Nanobody variants against a CARDB domain-containing protein

The target is a CARDB domain-containing protein from Thermaceae: MRILHVCTGVMLMATSGLALQSPYHLKVLSWSCQLSPRDAWVRGTVRNIGDRPLQDVRASARVLGRGLRVATNSAPIRARILRPGETASFSVRVPTYFDSKRRCELGFRNPALIQIASLIPDPR

The starting nanobody, numbered sequentially along its chain rather than by an antibody scheme: EVQLVESGGGLVQPGRSLTLSCAASGFTLRFDTTGWYRQAPGKQRELVAAILDDIIYYADSVKGRFTISRDNAKNSIYLQMNSLRPEDTALYYCARHRFGIRNGIAVWGQGTQVTVSS

Folding the sequences together gives this model.
Amino acid sequence: MRILHVCTGVMLMATSGLALQSPYHLKVLSWSCQLSPRDAWVRGTVRNIGDRPLQDVRASARVLGRGLRVATNSAPIRARILRPGETASFSVRVPTYFDSKRRCELGFRNPALIQIASLIPDPR
Amino acid sequence: EVQLVESGGGLVQPGRSLTLSCAASGFTLRFDTTGWYRQAPGKQRELVAAILDDIIYYADSVKGRFTISRDNAKNSIYLQMNSLRPEDTALYYCARHRFGIRNGIAVWGQGTQVTVSS
């Protein structure tokens, strides 16, 4: 029996693909991940590059270790409403439970827990 | 290969209950948002409920009637649907939304039909 893998309808809804900026709502201007023995701190700034206000955006961070180990956390960005063109900072502490830390990943989500399409450069 | 398989749909009378299941293979559900969506004929697909780690979201239309849960040992998520109404009739999909997204990378199941009718 075969399971059909279907690209999300979000691709169609988000892609109106003729304008490159249409699929992305957020752009991270800069960010860093600072690793310490007990945790990682993911900090940076993000801009709304879409055409609608975004409410209650959370920055989500993930720390990847050896052997598929993952630690995650999230925190609100420092703006309850992020309007088009506005910038807000974020700071997320990720407690870790493993010795090796390989890299950090960053994402943003809405109140429905759905990832917000974002342009995220490499960390500093 | 990453796969999601829904089951548990069917025809039920209004006011009754139904439990949908979504079994995942090829990835661990706990670390990505997984959710239930539905699409009624002639309508756009809408998010019904989502779970990420210990955080849960419900659409207003189902709050108090539907419950999402996850069983990490079985790598599965469930949607308990109580007090079903005809407007809940739809094709129900589970979907995984990858963290740190590279736009539009989601894994969808094939869907399971729920029909609520007298």

Every structure and outcome here is a computer prediction, with nothing measured in the lab.

Step 1. Applied to the starting binder, Asp32Lys/Phe99Leu/Gly104Leu is predicted to be highly detrimental to binding. Originally, Asp32 in CDR1 forms a salt bridge with target Arg62, and Phe99 in CDR3 covers target strand residues Ser60 to Arg62 and Glu105 to Gly107. Gly104 has no stable contact. The variant cannot be placed reliably, but a lysine facing arginine and a missing aromatic ring are both plausible costs.

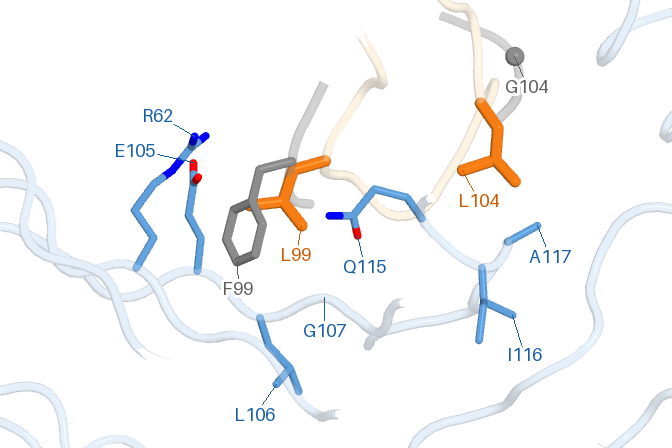
Phe99Leu/Gly104Leu laid onto the earlier pose near target Arg62, Glu105 and Gln115, with old side chains gray, new ones orange and target residues blue. These views use one predicted model apiece and draw its polar contacts as dashes; the description keeps to bonds found in a majority of the models.

Step 2. As a result of Asp32Ser/Tyr57His, much of the predicted affinity is lost. Tyr57 in CDR2 normally rests against target loop residues Ala112 and Leu113. No dependable pose emerges, so we can only infer that histidine covers this nonpolar patch less well, that serine gives up a useful salt bridge, or both.

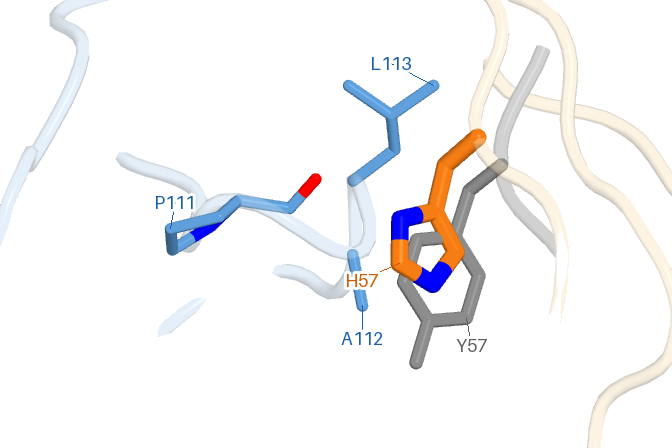
Tyr57His beside target Pro111, Ala112 and Leu113.

Step 3. With Leu52Gln/Ile101His in place, the target is expected to be engaged less well than by the running best, still the starting design. Leu52 in CDR2 lies against target Arg109 and Leu113, whereas Ile101 in CDR3 has no regular partner. The new contacts are uncertain, but a polar amide replacing leucine is the likelier cause.

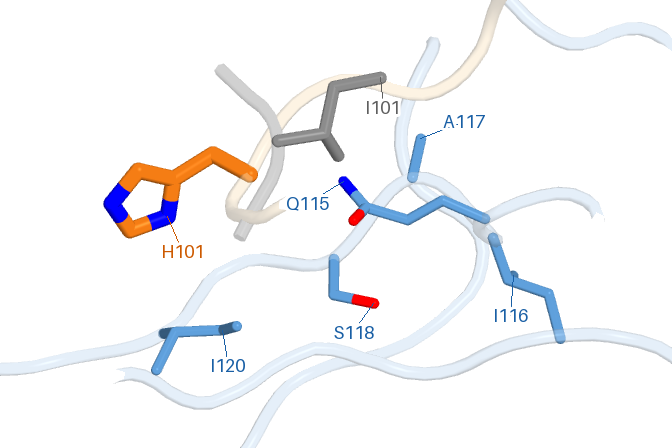
Ile101His near target Gln115 to Ser118 and Ile120.

Step 4. The computed outcome of Ile51Thr/His97Tyr is a large loss of binding. Ile51 in CDR2 only grazes target Leu113, while His97 in CDR3 sits against target Ile114. Tyrosine may be too large for that space, although there is no trustworthy model of the complex to show it.

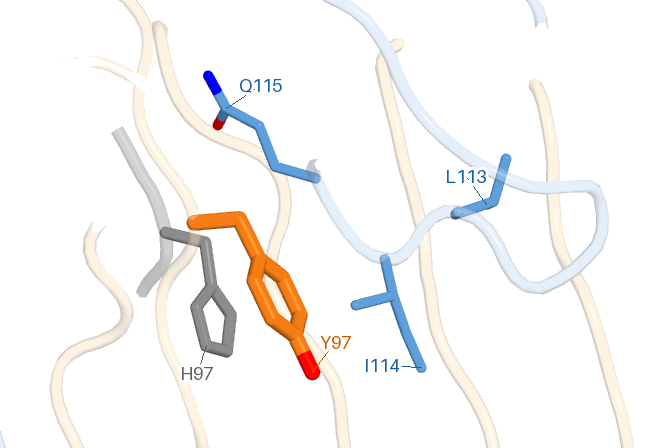
His97Tyr beside target Leu113, Ile114 and Gln115.

Step 5. Tyr57His/Gly104Gln is predicted to harm binding severely, and the binder's placement becomes unclear. Gly104 has no lasting contact to lose, which points to Tyr57 and its packing against target Ala112 and Leu113. Step 2 shares Tyr57His and fares similarly, strengthening the inference without isolating the replacement.

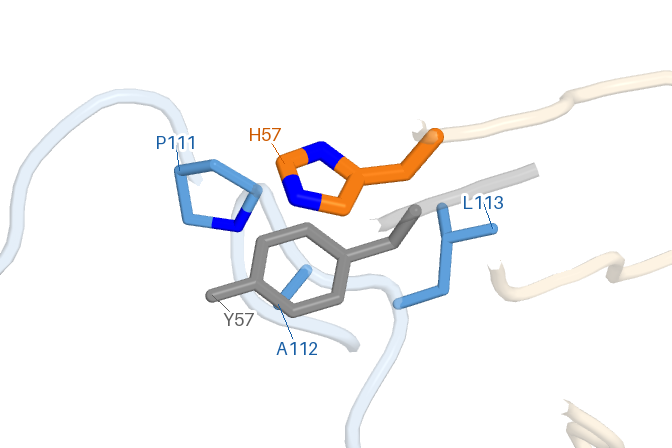
Tyr57His with target residues Pro111 to Leu113.

Step 6. Following Leu52Ser/Asn103Gly, modelled affinity falls, and the starting design remains the running best. Asn103 in CDR3 only brushes target Tyr24, Ala117 and Ser118. The variant's pose is unresolved, but serine is probably too short and polar to reproduce the packing of Leu52 against target Arg109 and Leu113.

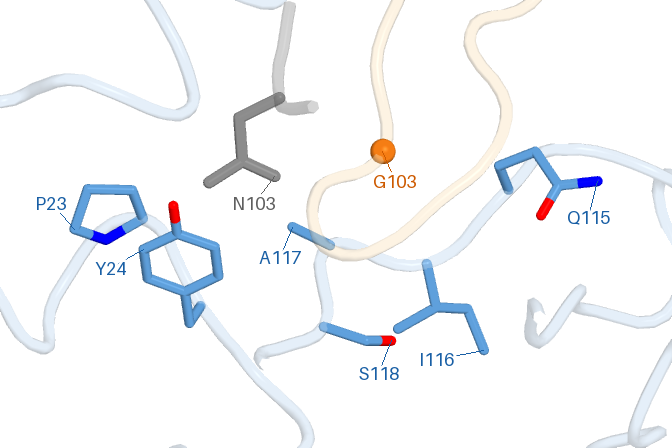
Asn103Gly laid onto the earlier pose near target Tyr24, Ala117 and Ser118.

Step 7. With Ile55Asp/Asn103Ala/Ile105Glu in place, the target is predicted to be engaged better than by the running best, and all three replacements carry forward. In CDR2, Asp55 keeps isoleucine's contact with target Leu113 and adds a salt bridge to target Arg109. In CDR3, Ala103 skims target Ile116 and Ala117, and position 105 has no steady partner before or after. Elsewhere, the backbone of binder Phe31 gains a hydrogen bond to target Arg62, binder Asp53 gains one to target Thr72, and binder Leu52 loses contact with Arg109. The new charge pair is an attractive explanation, though it is not tested alone.

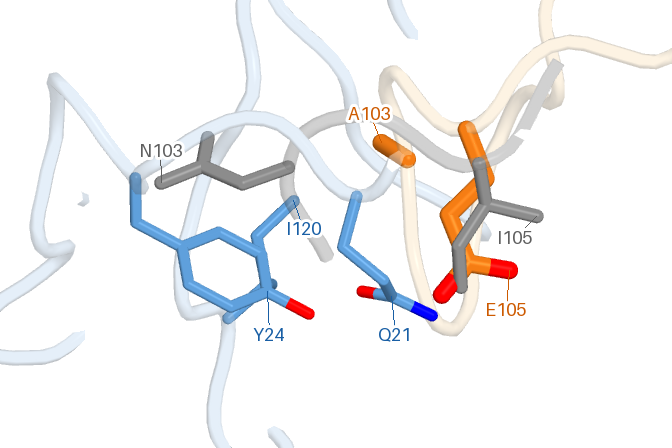
Asn103Ala/Ile105Glu near target Gln21, Tyr24 and Ile120, with the old binder laid onto the new pose.

Step 8. The outcome of Thr34Met/Tyr57Trp is a predicted gain in binding, and this variant becomes the running best. Trp57 meets the same target residues as tyrosine, Ala112 and Leu113, and its broader ring may bury them more fully. Position 34 in CDR1 has no consistent target contact in either form, though methionine could help indirectly.

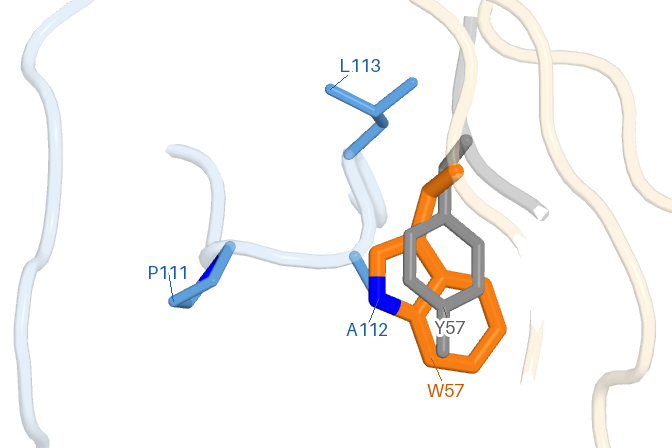
Tyr57Trp beside target Pro111, Ala112 and Leu113.

Step 9. Applied to this binder, Leu52Met/Trp57Tyr is predicted to be detrimental and is not kept. The partners are unchanged: position 57 meets target Ala112 and Leu113, and Met52 meets target Arg109 and Leu113, as Leu52 again does in the running best. Together with step 8, this suggests a preference for tryptophan at 57, although the more flexible Met52 may also cost something.

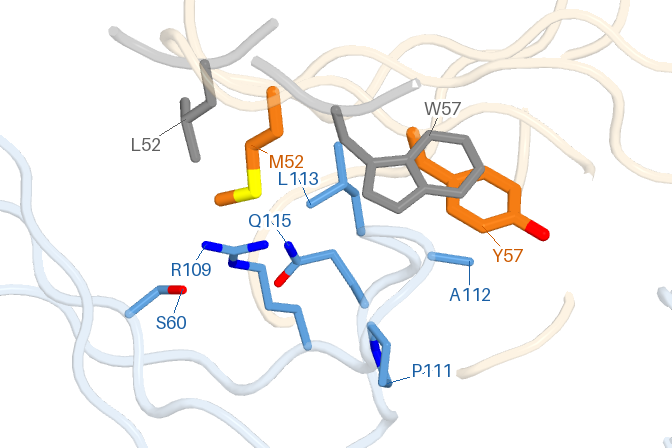
Leu52Met/Trp57Tyr near target Arg109, Ala112 and Leu113.

Step 10. As a result of Ile56Thr/Ala106Pro, computed affinity rises, and both replacements join the running best. Position 56 in CDR2 only grazes target Leu113 before and after, and position 106 in CDR3 makes no stable contact. The contacts do not explain the gain. Proline might stiffen the loop in a useful shape.

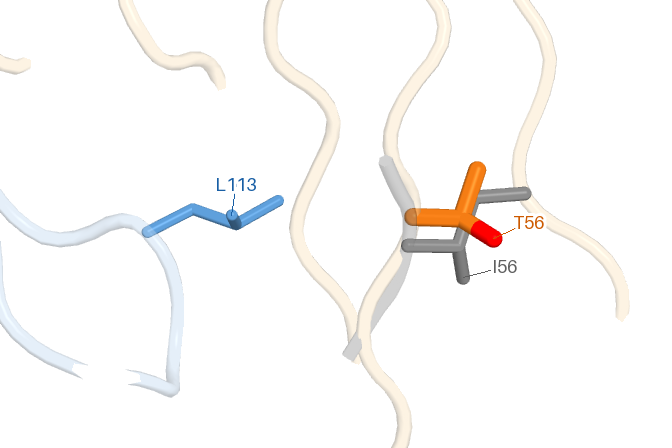
Ile56Thr near target Leu113.

Step 11. With Ala50Phe/Phe99Ser in place, predicted engagement is far weaker than for the running best, and no reliable pose is found. Ala50 in CDR2 fits against target Leu113, where phenylalanine may cause crowding. Serine at 99 is unlikely to span target Ser60, Arg62 and Glu105 to Gly107 as the ring does. Either change could account for the loss.

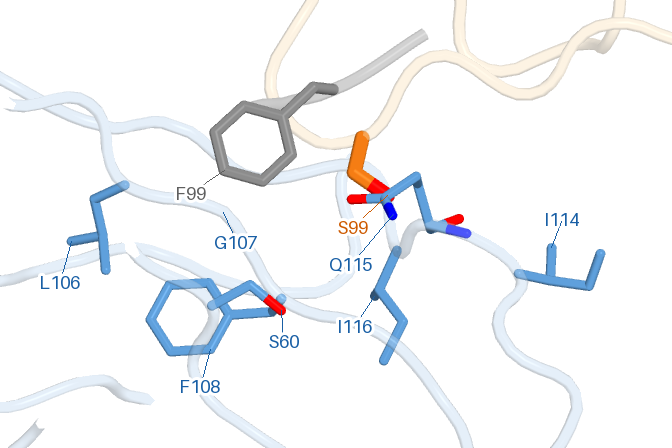
Phe99Ser laid onto the earlier pose near target Ser60, Leu106 and Gly107.

Step 12. The modelled outcome of Thr33Leu/His97Leu is a steep drop in binding. Thr33 in CDR1 hydrogen-bonds to the target's Leu113 backbone and to Gln115, while nestling against Leu113 and Ile114. Binder His97 touches target Ile114 and Gln115. The variant's contacts are unknown, but leucine side chains cannot form hydrogen bonds, so lost polar pairing is a reasonable explanation.

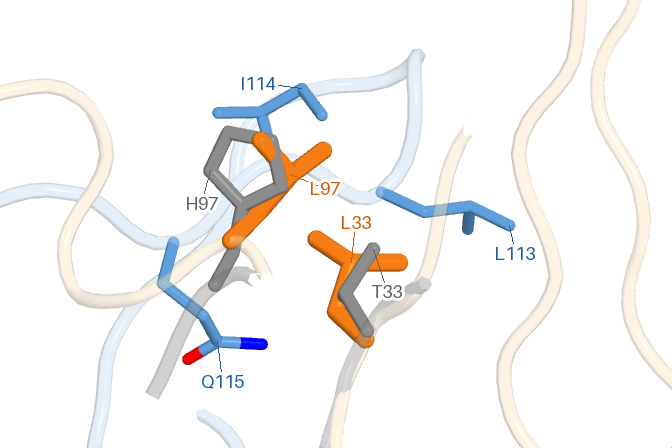
Thr33Leu/His97Leu laid onto the earlier pose beside target Leu113, Ile114 and Gln115.

Step 13. Thr56Ile/Phe99Leu is predicted to be strongly detrimental to binding. Leu99 loses the ring's contacts with the target strands and meets only target Gln115. Position 56 stays at the fringe of target Leu113, and earlier running bests accommodate isoleucine there, so the change at 99 probably dominates.

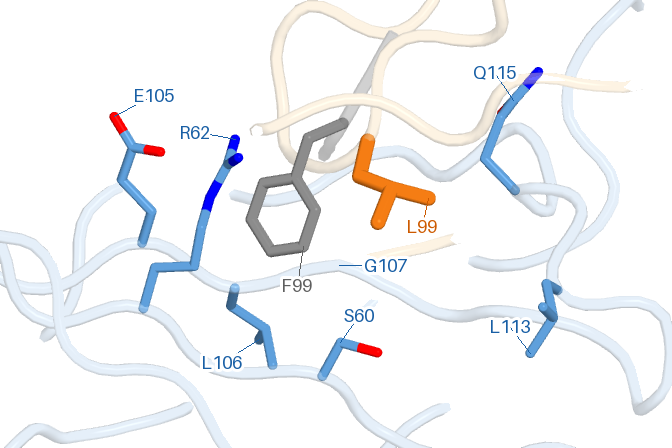
Phe99Leu among target Ser60, Arg62, Glu105 to Gly107 and Gln115.

Step 14. Through Asp55Asn/Gly100Glu, predicted affinity is reduced. Neutral Asn55 still touches target Leu113 but lacks the salt bridge to target Arg109. In CDR3, Gly100 lightly contacts target Leu106, Gly107, Gln115, Ser118 and Ile120, whereas Glu100 finds no steady partner. The result fits a role for the charge at 55, though losing glycine may matter too.

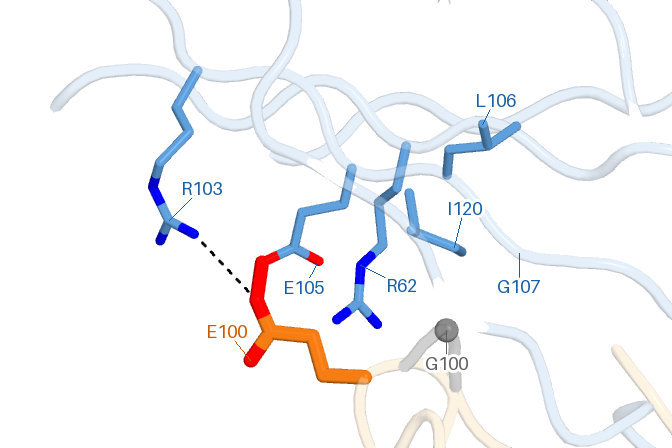
Gly100Glu near target Arg62, Glu105 to Gly107 and Ile120.

Step 15. With Ala50Ser/Leu52Phe/Thr56Lys in place, the target is expected to be engaged about as well as by the running best, which is retained. Ser50 trades packing against target Leu113 for a hydrogen bond to the backbone of target Ala112. Phe52 keeps target Leu113 but loses Arg109, and position 56 remains peripheral. Target Gln115 loses its hydrogen bond with binder Thr33, while gaining one with the binder's Gly100 backbone and a contact with its Phe99. These exchanges may roughly cancel.

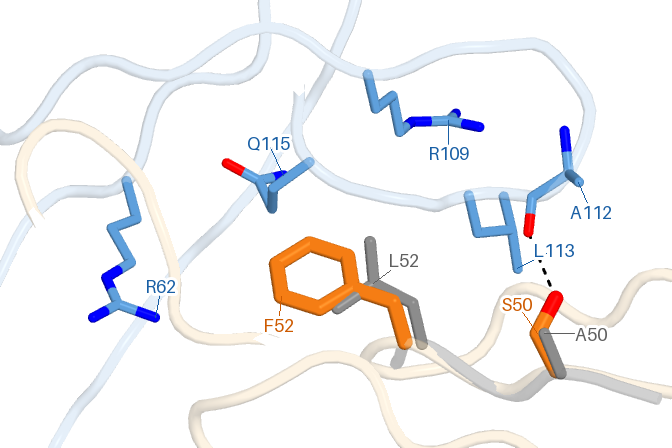
Ala50Ser/Leu52Phe near target Arg109, Ala112, Leu113 and Gln115.

Step 16. The predicted outcome of Asp55Met/Phe99His is a large loss of binding. Met55 lies against target Arg109 and Leu113 but cannot form the salt bridge. His99 retains most of phenylalanine's target partners, drops Ser60, adds Gln115 and hydrogen-bonds to the Gly107 backbone. Similar neighbours apparently do not make up for the missing charge, the smaller and more polar ring, or both.

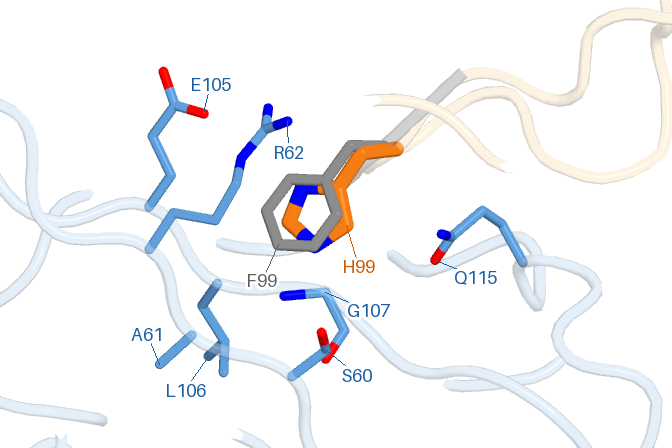
Phe99His among target Ser60 to Arg62, Glu105 to Gly107 and Gln115.

The best design overall comes from step 10 and is predicted to bind far better than the start, with a confidently modelled interface. It carries Thr34Met/Ile55Asp/Ile56Thr/Tyr57Trp/Asn103Ala/Ile105Glu/Ala106Pro.

Its sequence is: EVQLVESGGGLVQPGRSLTLSCAASGFTLRFDTMGWYRQAPGKQRELVAAILDDDTWYADSVKGRFTISRDNAKNSIYLQMNSLRPEDTALYYCARHRFGIRAGEPVWGQGTQVTVSS

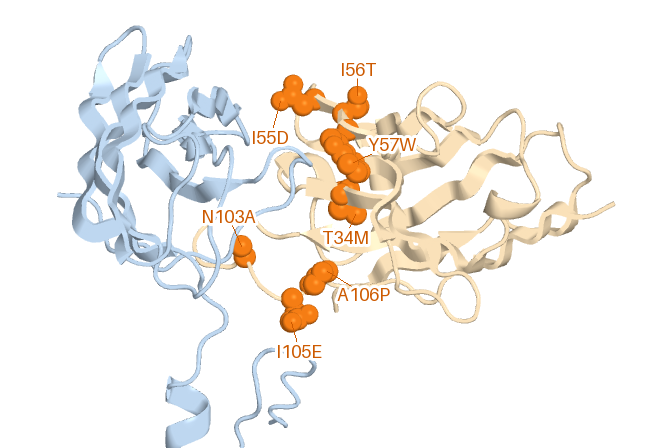
The whole final complex, with the target pale blue, the binder pale orange and side chains that differ from the start as orange spheres.

The predictions favor a binder that grips the target loop from Ala112 to Gln115 and also covers the neighbouring strands. Binder Ala50, Leu52 and Trp57 surround target Leu113, suggesting a small residue at 50, a hydrophobic one at 52 and a large aromatic at 57. Binder Thr33 supplies hydrogen bonds to the loop, while His97 and framework Leu47 rest against target Ile114.

On the strands, the predictions favor phenylalanine at binder position 99 and an acidic residue at 55, facing target Arg109. Hydrogen bonds from binder Arg30, Phe31 and Asp53 to target Leu68, Arg62 and Thr72, respectively, round out the interface. The starting salt bridge from binder Asp32 is not among the final contacts, so its importance is uncertain.

Because the replacements come in groups, each preference is an inference. With that limit, the predictions argue against replacing the binder's Phe99, Thr33 or His97, neutralizing Asp55, making position 52 polar, putting bulk at 50 or shrinking the ring at 57.